Scientist: The target is a HIT family protein from Lachnospiraceae, with this sequence: MNCYYCNDKEKLDSLMLKICDLRTSTLYLFKDQKHKGKCILVFNQHKTEIFQLTELEKQNFMSDISDAAEAIYNIYNPDKINYAIYGDIVSHLHMHLTPKYINGPEWGMAFKDSIKPIELSDYEYNENILKIKNFLLNNIK

The starting nanobody, numbered sequentially along its chain, is: QVQLQESGGGLVQPGGSLRLSCAASGSISSISLVGWYRQPPGKQREWVATIFRNGSISYADSVKGRFAISRDNAKNTVYLQMNDLKPEDTAVYYCNAWNGSSNSWGQGTQVTVSS

Predicted starting complex, target first:
């Protein structure tokens, strides 16, 4: 199975950094920060479609999406958050949480893979992770 | 870019209290996060507390139950109430604001806890 969420930690680490575990998902900061604050929320089991989840898993996954989006909203102050599930290349269920800004890239369009990724320093990545994690700790009872 | 100025530091005995203030030159209600960091002697700067735009608050484990962060948007000021101070709280305390993309830092105020 060619799923880097399951089987290839080196590939996963090249693309994103773990923030924290949520109810049924793991939240990652995407390394290409073209859209400031972009995160990937990854379902903890290898499921490939939403309809494969139990009712409780759907409720928990939606709550995880909502909590992550609220963190992004309050930290990055985006004009909108775009929510997208793709699976053509990597089928493991994951949600792109893409903050968007009126004067920023791809306003009015779906996000695109960057030709030139916008990378941060290690210090900056760690600071962004801390901000998101600290927000979410207040929302987990 | 907001400018930040800390005040309220000083010398205090163990068990004592201090209240730090951070005055901002722009509206803090438009800032995504405001908070406090500290740099103990010979150590790296460490996070202390954050207040988010929605009013939620987070603390470092080492200060939970002893420190309280608050803000007054009308006065463009953030406060850190420090109670039950301990020698390990000795540090330069820095105010920090995050606007969604970058940090602004104050110049710091010294807190010394010593008998």
């Amino acid at each position: 199975m060619n799923c880097y969420y399951c089987n290839d930690k080196e590939k996963l680490d090249s693309l994103m950094l773990k923030i924290c575990d949520l109810r049924t998902s793991t939240l990652y900061l995407f390394k290409d920060q073209k859209h400031k604050g972009k995160c990937i929320l990854v379902f903890n089991q290898h499921k490939t479609e939403i309809f494969q989840l139990t009712e409780l898993e759907k409720q928990n996954f939606m709550s995880d999406i909502s909590d992550a989006a609220e963190a992004i909203y309050n930290i990055y102050n985006p004009d909108k958050i775009n929510y997208a599930i793709y699976g053509d290349i990597v089928s493991h269920l994951h949600m792109h949480l893409t903050p968007k800004y009126i004067n920023g890239p791809e306003w009015g369009m779906a996000f695109k893979d960057s030709i030139k990724p916008i990378e941060l320093s290690d210090y900056e990545y760690n600071e962004n992770i801390l901000k998101i994690k600290n927000f979410l700790l207040n929302n987990i009872k | 870019q907001v400018q930040l100025q800390e005040s309220g530091g000083g010398l205090v005995q163990p068990g004592g209290s201090l209240r730090l203030s951070c005055a901002a030159s722009g509206s803090i209600s438009s800032i995504s996060l405001v908070g406090w960091y500290r740099q103990p002697p010979g150590k790296q700067r460490e996070w202390v507390a954050t207040i988010f735009r929605n009013g939620s608050i987070s603390y470092a484990d080492s200060v939970k139950g002893r420190f309280a962060i608050s803000r007054d948007n009308a006065k463009n000021t953030v406060y850190l109430q420090m109670n039950d101070l301990k020698p390990e709280d000795t540090a330069v305390y820095y105010c920090n604001a995050w606007n969604g993309s970058s940090n602004s830092w104050g110049q710091g105020t010294q807190v010394t806890v010593s008998s």

Every structure and outcome we discuss is computed rather than measured.

The first candidate is F52Q, in the binder's CDR2, where the phenylalanine rests against the target's I75, N134 and F135. How does it fare?

Colleague: It is computed to be strongly unfavorable, with no reliable binding pose. Glutamine is polar and flexible, and probably cannot replace a flat ring against those largely hydrophobic partners.

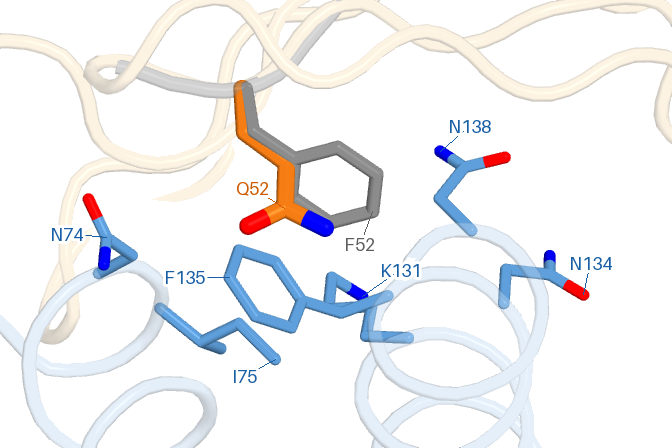
F52Q laid onto the incumbent's pose near target I75, N134 and F135, with the old side chain gray, the new one orange and target residues blue. These views use one predicted model apiece and draw its polar contacts as dashes; some don't hold up in repeat predictions, and the text doesn't count them.

Scientist: What about F52Y, at that same site against target I75, N134 and F135?

Colleague: That is computed to be about neutral, so the starting design remains the incumbent, our best so far. Tyrosine still packs against target I75 and F135 and adds a hydrogen bond to the F135 backbone. However, binder W47 loses target L130 and binder N54 loses F135, which may cancel the gain.

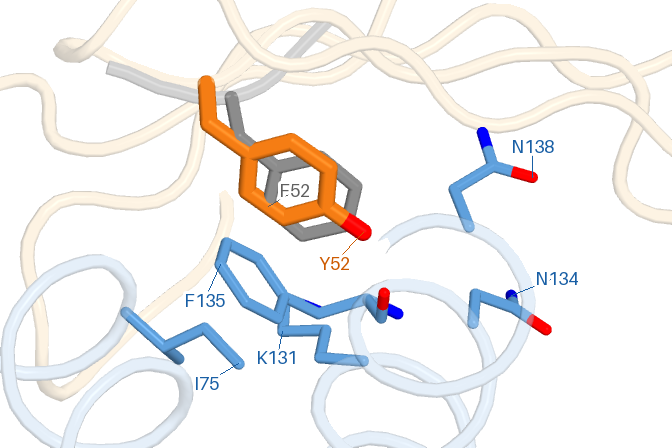
F52Y with target I75, N134 and F135.

Scientist: Binder S58, also in CDR2, lies against target N134. What does S58L do?

Colleague: The mutation is computed to be highly unfavorable, and the complex cannot be placed with confidence. There may be too little room for leucine beside that helix.

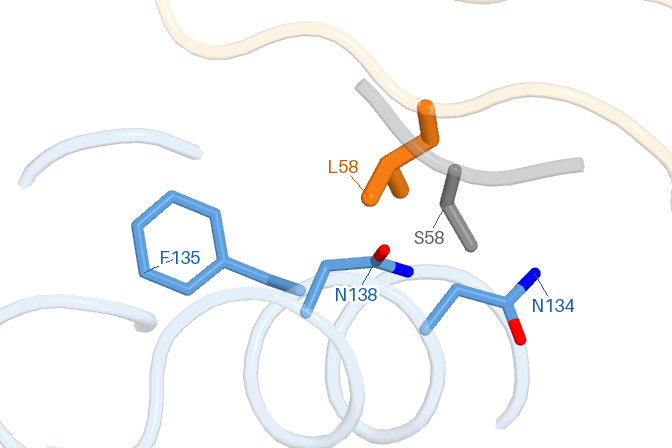
S58L with target N134, F135 and N138.

Scientist: In CDR1, binder L33 touches target K131. How about L33Y?

Colleague: L33Y is computed to be strongly unfavorable, leaving no dependable pose. Leucine can lie along the hydrocarbon part of a lysine, and a longer, rigid ring may not fit the same space.

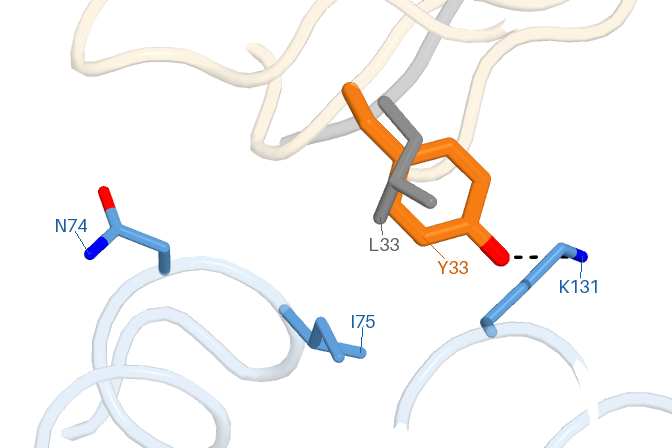
L33Y with target N74, I75 and K131.

Scientist: Take S32F/W98F. Binder S32 in CDR1 and W98 in CDR3 each touch target I75 and hydrogen-bond to its backbone. W98 also contacts target Y76 and K131.

Colleague: Together they are computed to be very unfavorable, and no convincing pose emerges. Neither phenylalanine side chain can make those hydrogen bonds, but this candidate cannot tell us which mutation is responsible.

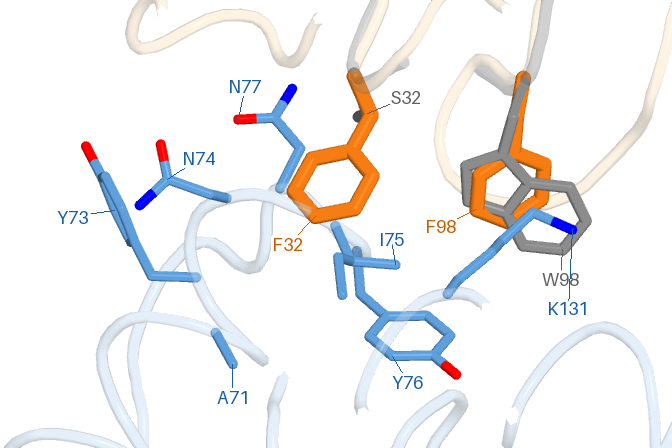
S32F/W98F laid onto the incumbent's pose near target I75, Y76 and K131.

Scientist: And S32W alone, replacing that serine at target I75?

Colleague: It is computed to be unfavorable. The tryptophan leaves I75 for target Y76 and N77, and binder W98 also loses its bond to the I75 backbone. Binder R53 gains packing on target N74 and N77, but the bulky ring seems to disturb more than it adds.

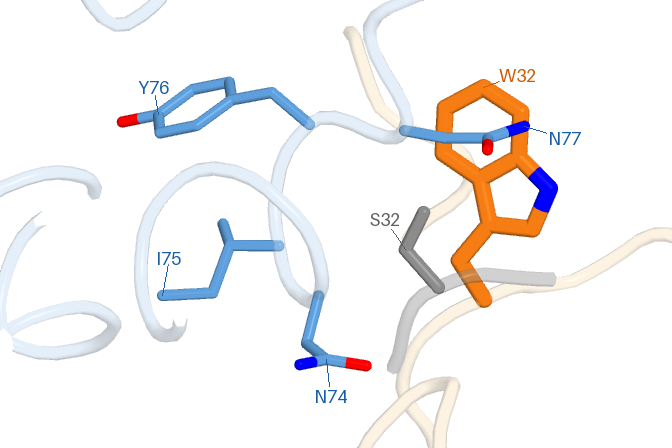
S32W with target I75, Y76 and N77.

Scientist: What happens with F52M, where the binder's ring meets target I75, N134 and F135?

Colleague: The result is computed to be strongly unfavorable, without a trustworthy pose. Methionine is hydrophobic, so that property alone appears insufficient. The ring's shape and rigidity probably matter.

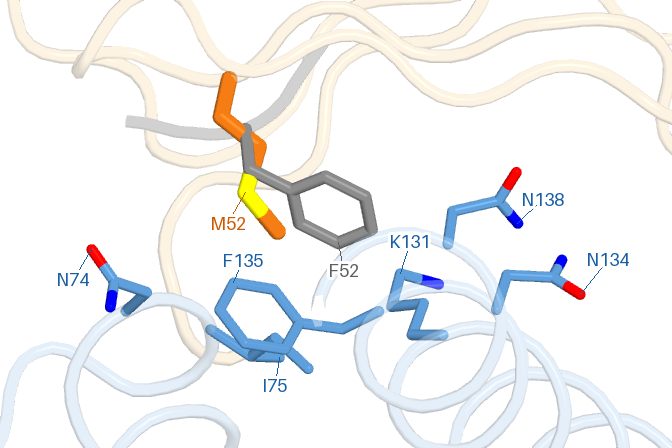
F52M with target I75, N134 and F135.

Scientist: Consider I57T/S58V in CDR2. Binder I57 only grazes target N138, while S58 sits against target N134.

Colleague: This pair is computed to be highly unfavorable, and the pose becomes uncertain. Crowding by valine would fit the leucine result at 58, though I57T could also contribute.

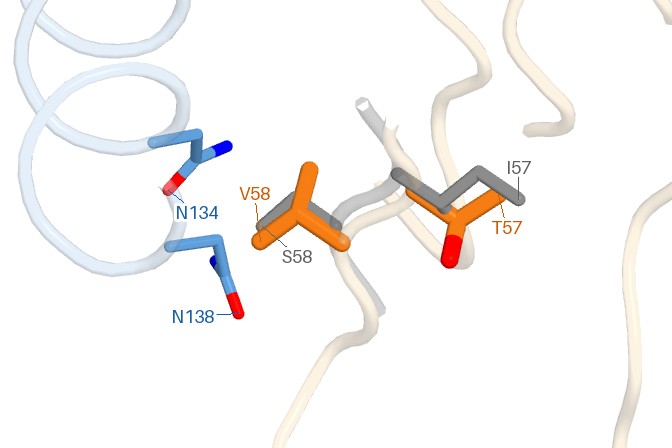
I57T/S58V with target N134 and N138.

Scientist: How does F52Y/W98F compare? Both original binder rings touch target I75. F52 also meets N134 and F135, while W98 meets Y76 and K131 and bonds to the I75 backbone.

Colleague: The combination is computed to be favorable and becomes the incumbent. Y52 packs against target I75 and F135 and hydrogen-bonds to the backbones of K131 and F135. F98 keeps the tryptophan's packing partners without its hydrogen bond, and binder N103 gains a bond to target K131. Since F52Y alone is neutral, W98F appears to help alongside it, perhaps by letting the tyrosine settle differently. We haven't seen W98F alone.

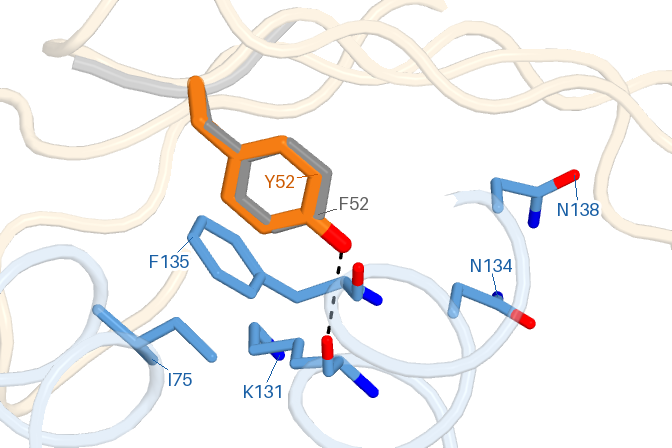
The F52Y mutation with target I75, K131 and F135.

Scientist: On that incumbent, what does S32F do? The serine still touches target I75 and bonds to its backbone.

Colleague: It is computed to be unfavorable. The phenylalanine contacts target N77 instead of I75, and a new hydrogen bond from binder S101 to target K36 doesn't compensate. As with tryptophan, a large ring seems a poor substitute for a small polar group close to the backbone.

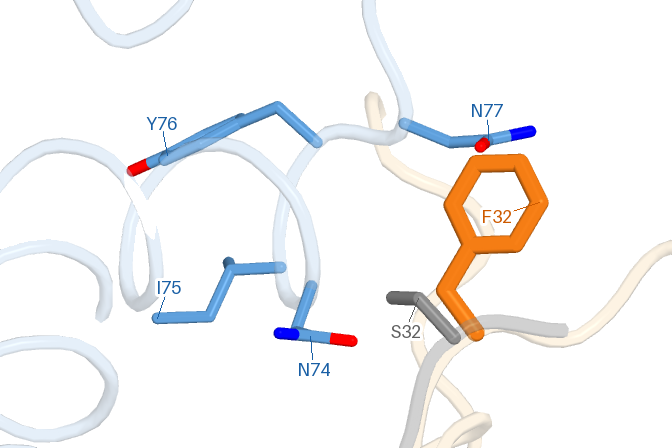
S32F with target I75, Y76 and N77.

Scientist: Binder L33 now contacts both I75 and K131 on the target. What about L33D?

Colleague: That mutation is computed to be strongly unfavorable, with no credible pose. Aspartate could in principle pair with lysine, but here it probably puts a charge against a nonpolar surface. Given the tyrosine result too, the site seems to need both leucine's size and its hydrophobicity.

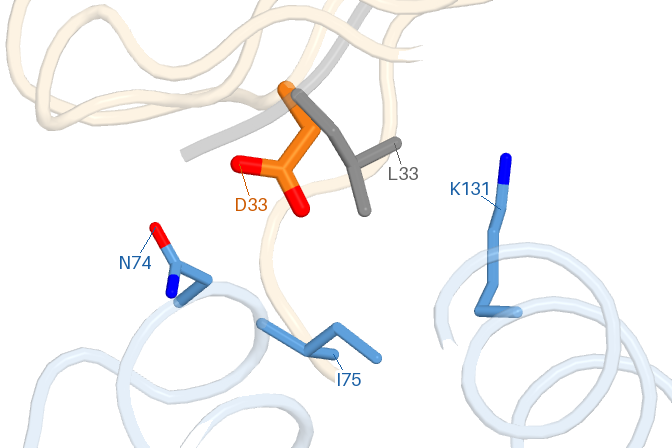
L33D with target I75 and K131.

Scientist: Then Y52L? The binder's tyrosine packs against target I75 and F135 and bonds to the K131 and F135 backbones.

Colleague: Y52L is computed to be very unfavorable, and the model finds no secure placement. Leucine lacks both the hydroxyl and the ring. The ring is likely the greater loss, since phenylalanine serves here while glutamine and methionine do not.

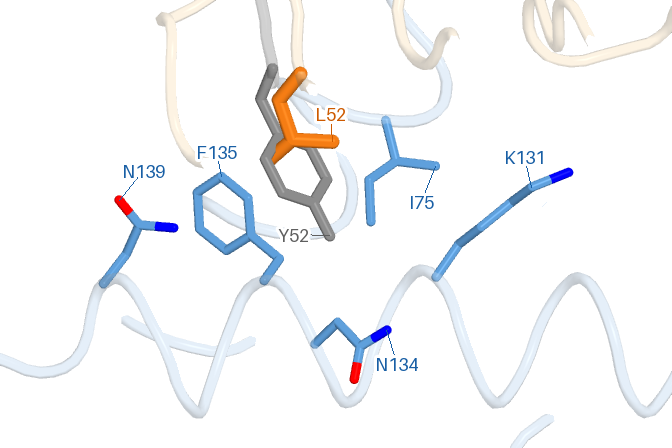
Y52L with target I75, K131 and F135.

Scientist: Binder S56, in CDR2, just brushes target F135. How does S56V fare?

Colleague: It is computed to be strongly favorable, and it joins Y52 and F98 in the new incumbent. Valine packs against target F135, N138 and N139. Binder framework residue Y37 gains packing on target E127, while binder N103 loses its bond to K131. Valine's methyl groups probably cover a surface that serine left mostly open.

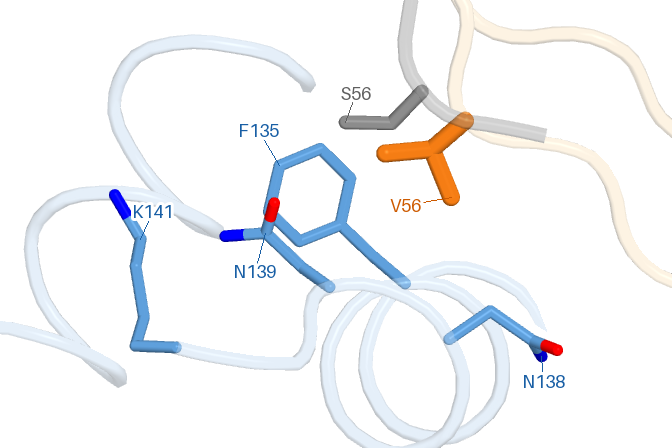
S56V with target F135, N138 and N139.

Scientist: Nearby, binder N54 rests against target N74 and F135. What does N54L give?

Colleague: This candidate is computed to be highly unfavorable. Leucine contacts target Y73 instead, and the interface rearranges. Binder S58 and Y59 gain hydrogen bonds to target N139 and N138, respectively, but binder S30 loses its backbone bond to target N77, and Y37 loses E127. Asparagine may support a loop shape that leucine cannot.

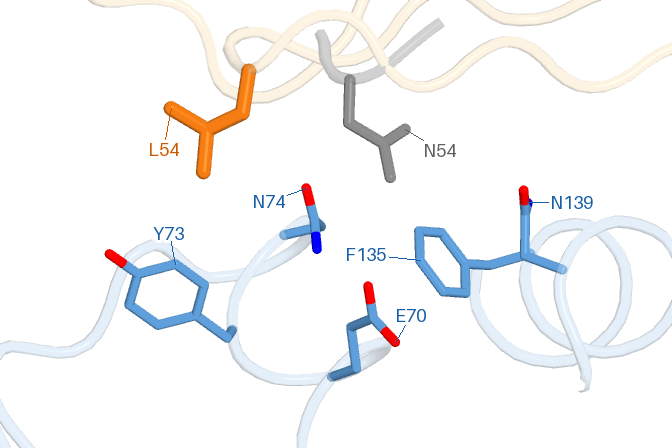
N54L with target Y73, N74 and F135.

Scientist: What about S58A, at the binder serine that lies against target N134?

Colleague: S58A is computed to be favorable and is carried into the incumbent. Alanine touches the same N134 and nothing else changes in the contacts, so they don't explain the gain. Perhaps a close fit suits a methyl group better than a hydroxyl with no partner on the target.

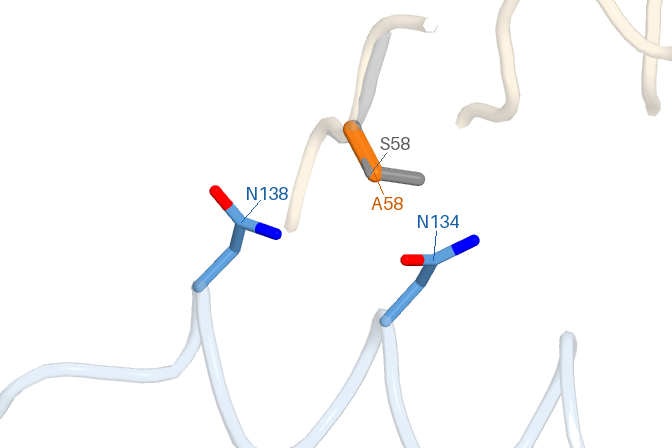
S58A with target N134 and N138.

Scientist: In CDR3, binder N99 hydrogen-bonds through its backbone to target N77. And N99E?

Colleague: It is computed to be unfavorable. Glutamate makes no consistent contact with the target, and binder S30 also loses its backbone bond to N77. The original bond uses the main chain, so the effect is probably indirect, through loop shape or the added charge.

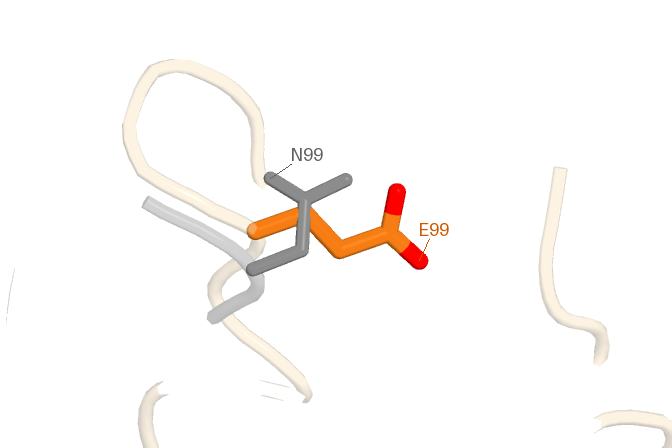
N99E, with no target residue close enough to be drawn.

Scientist: Binder R53, in CDR2, hydrogen-bonds to target N77. How does R53F do?

Colleague: The mutation is computed to be strongly unfavorable. Phenylalanine finds no lasting target contact. Binder Y52 and N54 gain contacts with target N74, and A58 with N138, but binder S30 loses its bond to N77, S32 its packing on I75, and Y37 its bond to E127. Arginine's long polar reach probably helps hold the wider interface in position.

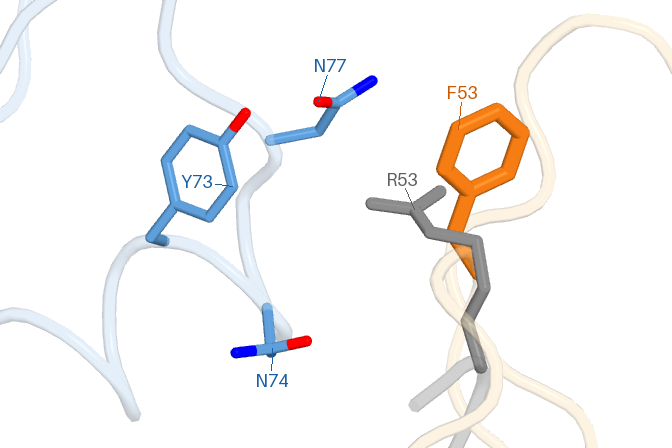
R53F with target Y73, N74 and N77.

Scientist: And A58P, where the binder's alanine sits against target N134?

Colleague: That is computed to be very unfavorable, even though proline touches target N134 and N138 and binder N103 regains its bond to target K131. The contacts don't account for it. Proline restricts the backbone and removes its amide hydrogen, which may strain this part of the nanobody.

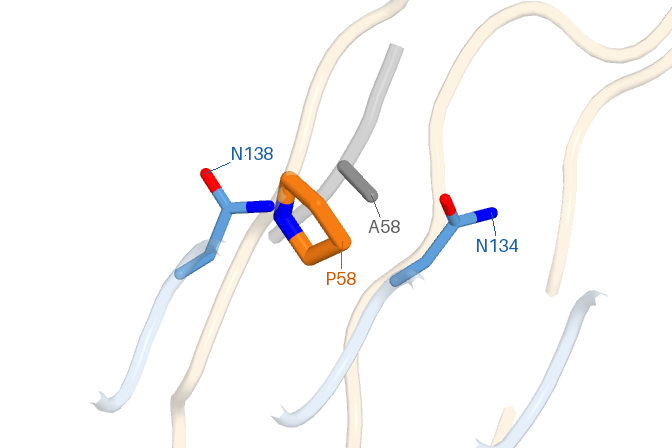
A58P with target N134 and N138.

Scientist: Which design is best overall?

Colleague: The one carrying F52Y/S56V/S58A/W98F. It is computed to be much more favorable than the start and has a confidently predicted interface, though whether it really binds is unknown. Its sequence is: QVQLQESGGGLVQPGGSLRLSCAASGSISSISLVGWYRQPPGKQREWVATIYRNGVIAYADSVKGRFAISRDNAKNTVYLQMNDLKPEDTAVYYCNAFNGSSNSWGQGTQVTVSS

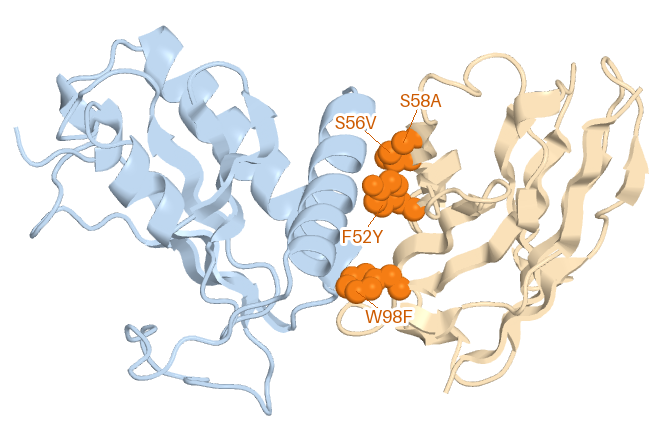
The whole final complex, with the target pale blue, the binder pale orange and side chains that differ from the start as orange spheres.

Scientist: So what does this target want from a binder?

Colleague: The predictions favor well-fitted hydrophobic side chains over target I75, K131 and F135. On the binder, that means an aromatic ring at 52, best as tyrosine paired with phenylalanine at 98, and leucine at 33. They also favor valine at 56, against target F135, N138 and N139, and a small residue at 58, preferably alanine, against N134. Binder framework residues W47 and Y37 extend the interface along that helix to target L130 and E127, though neither is varied here.

Around target N74, I75 and N77, the predictions favor keeping the binder's polar residues: S32 for its bond to the I75 backbone, N54 against N74, and R53 and N99 for their bonds to N77.

They disfavor nonaromatic replacements at binder position 52, large rings at 32, tyrosine or aspartate at 33, and bulk or proline at 58. They also argue against hydrophobic swaps at 53 and 54 and glutamate at 99, each of which costs predicted contacts beyond the mutated residue.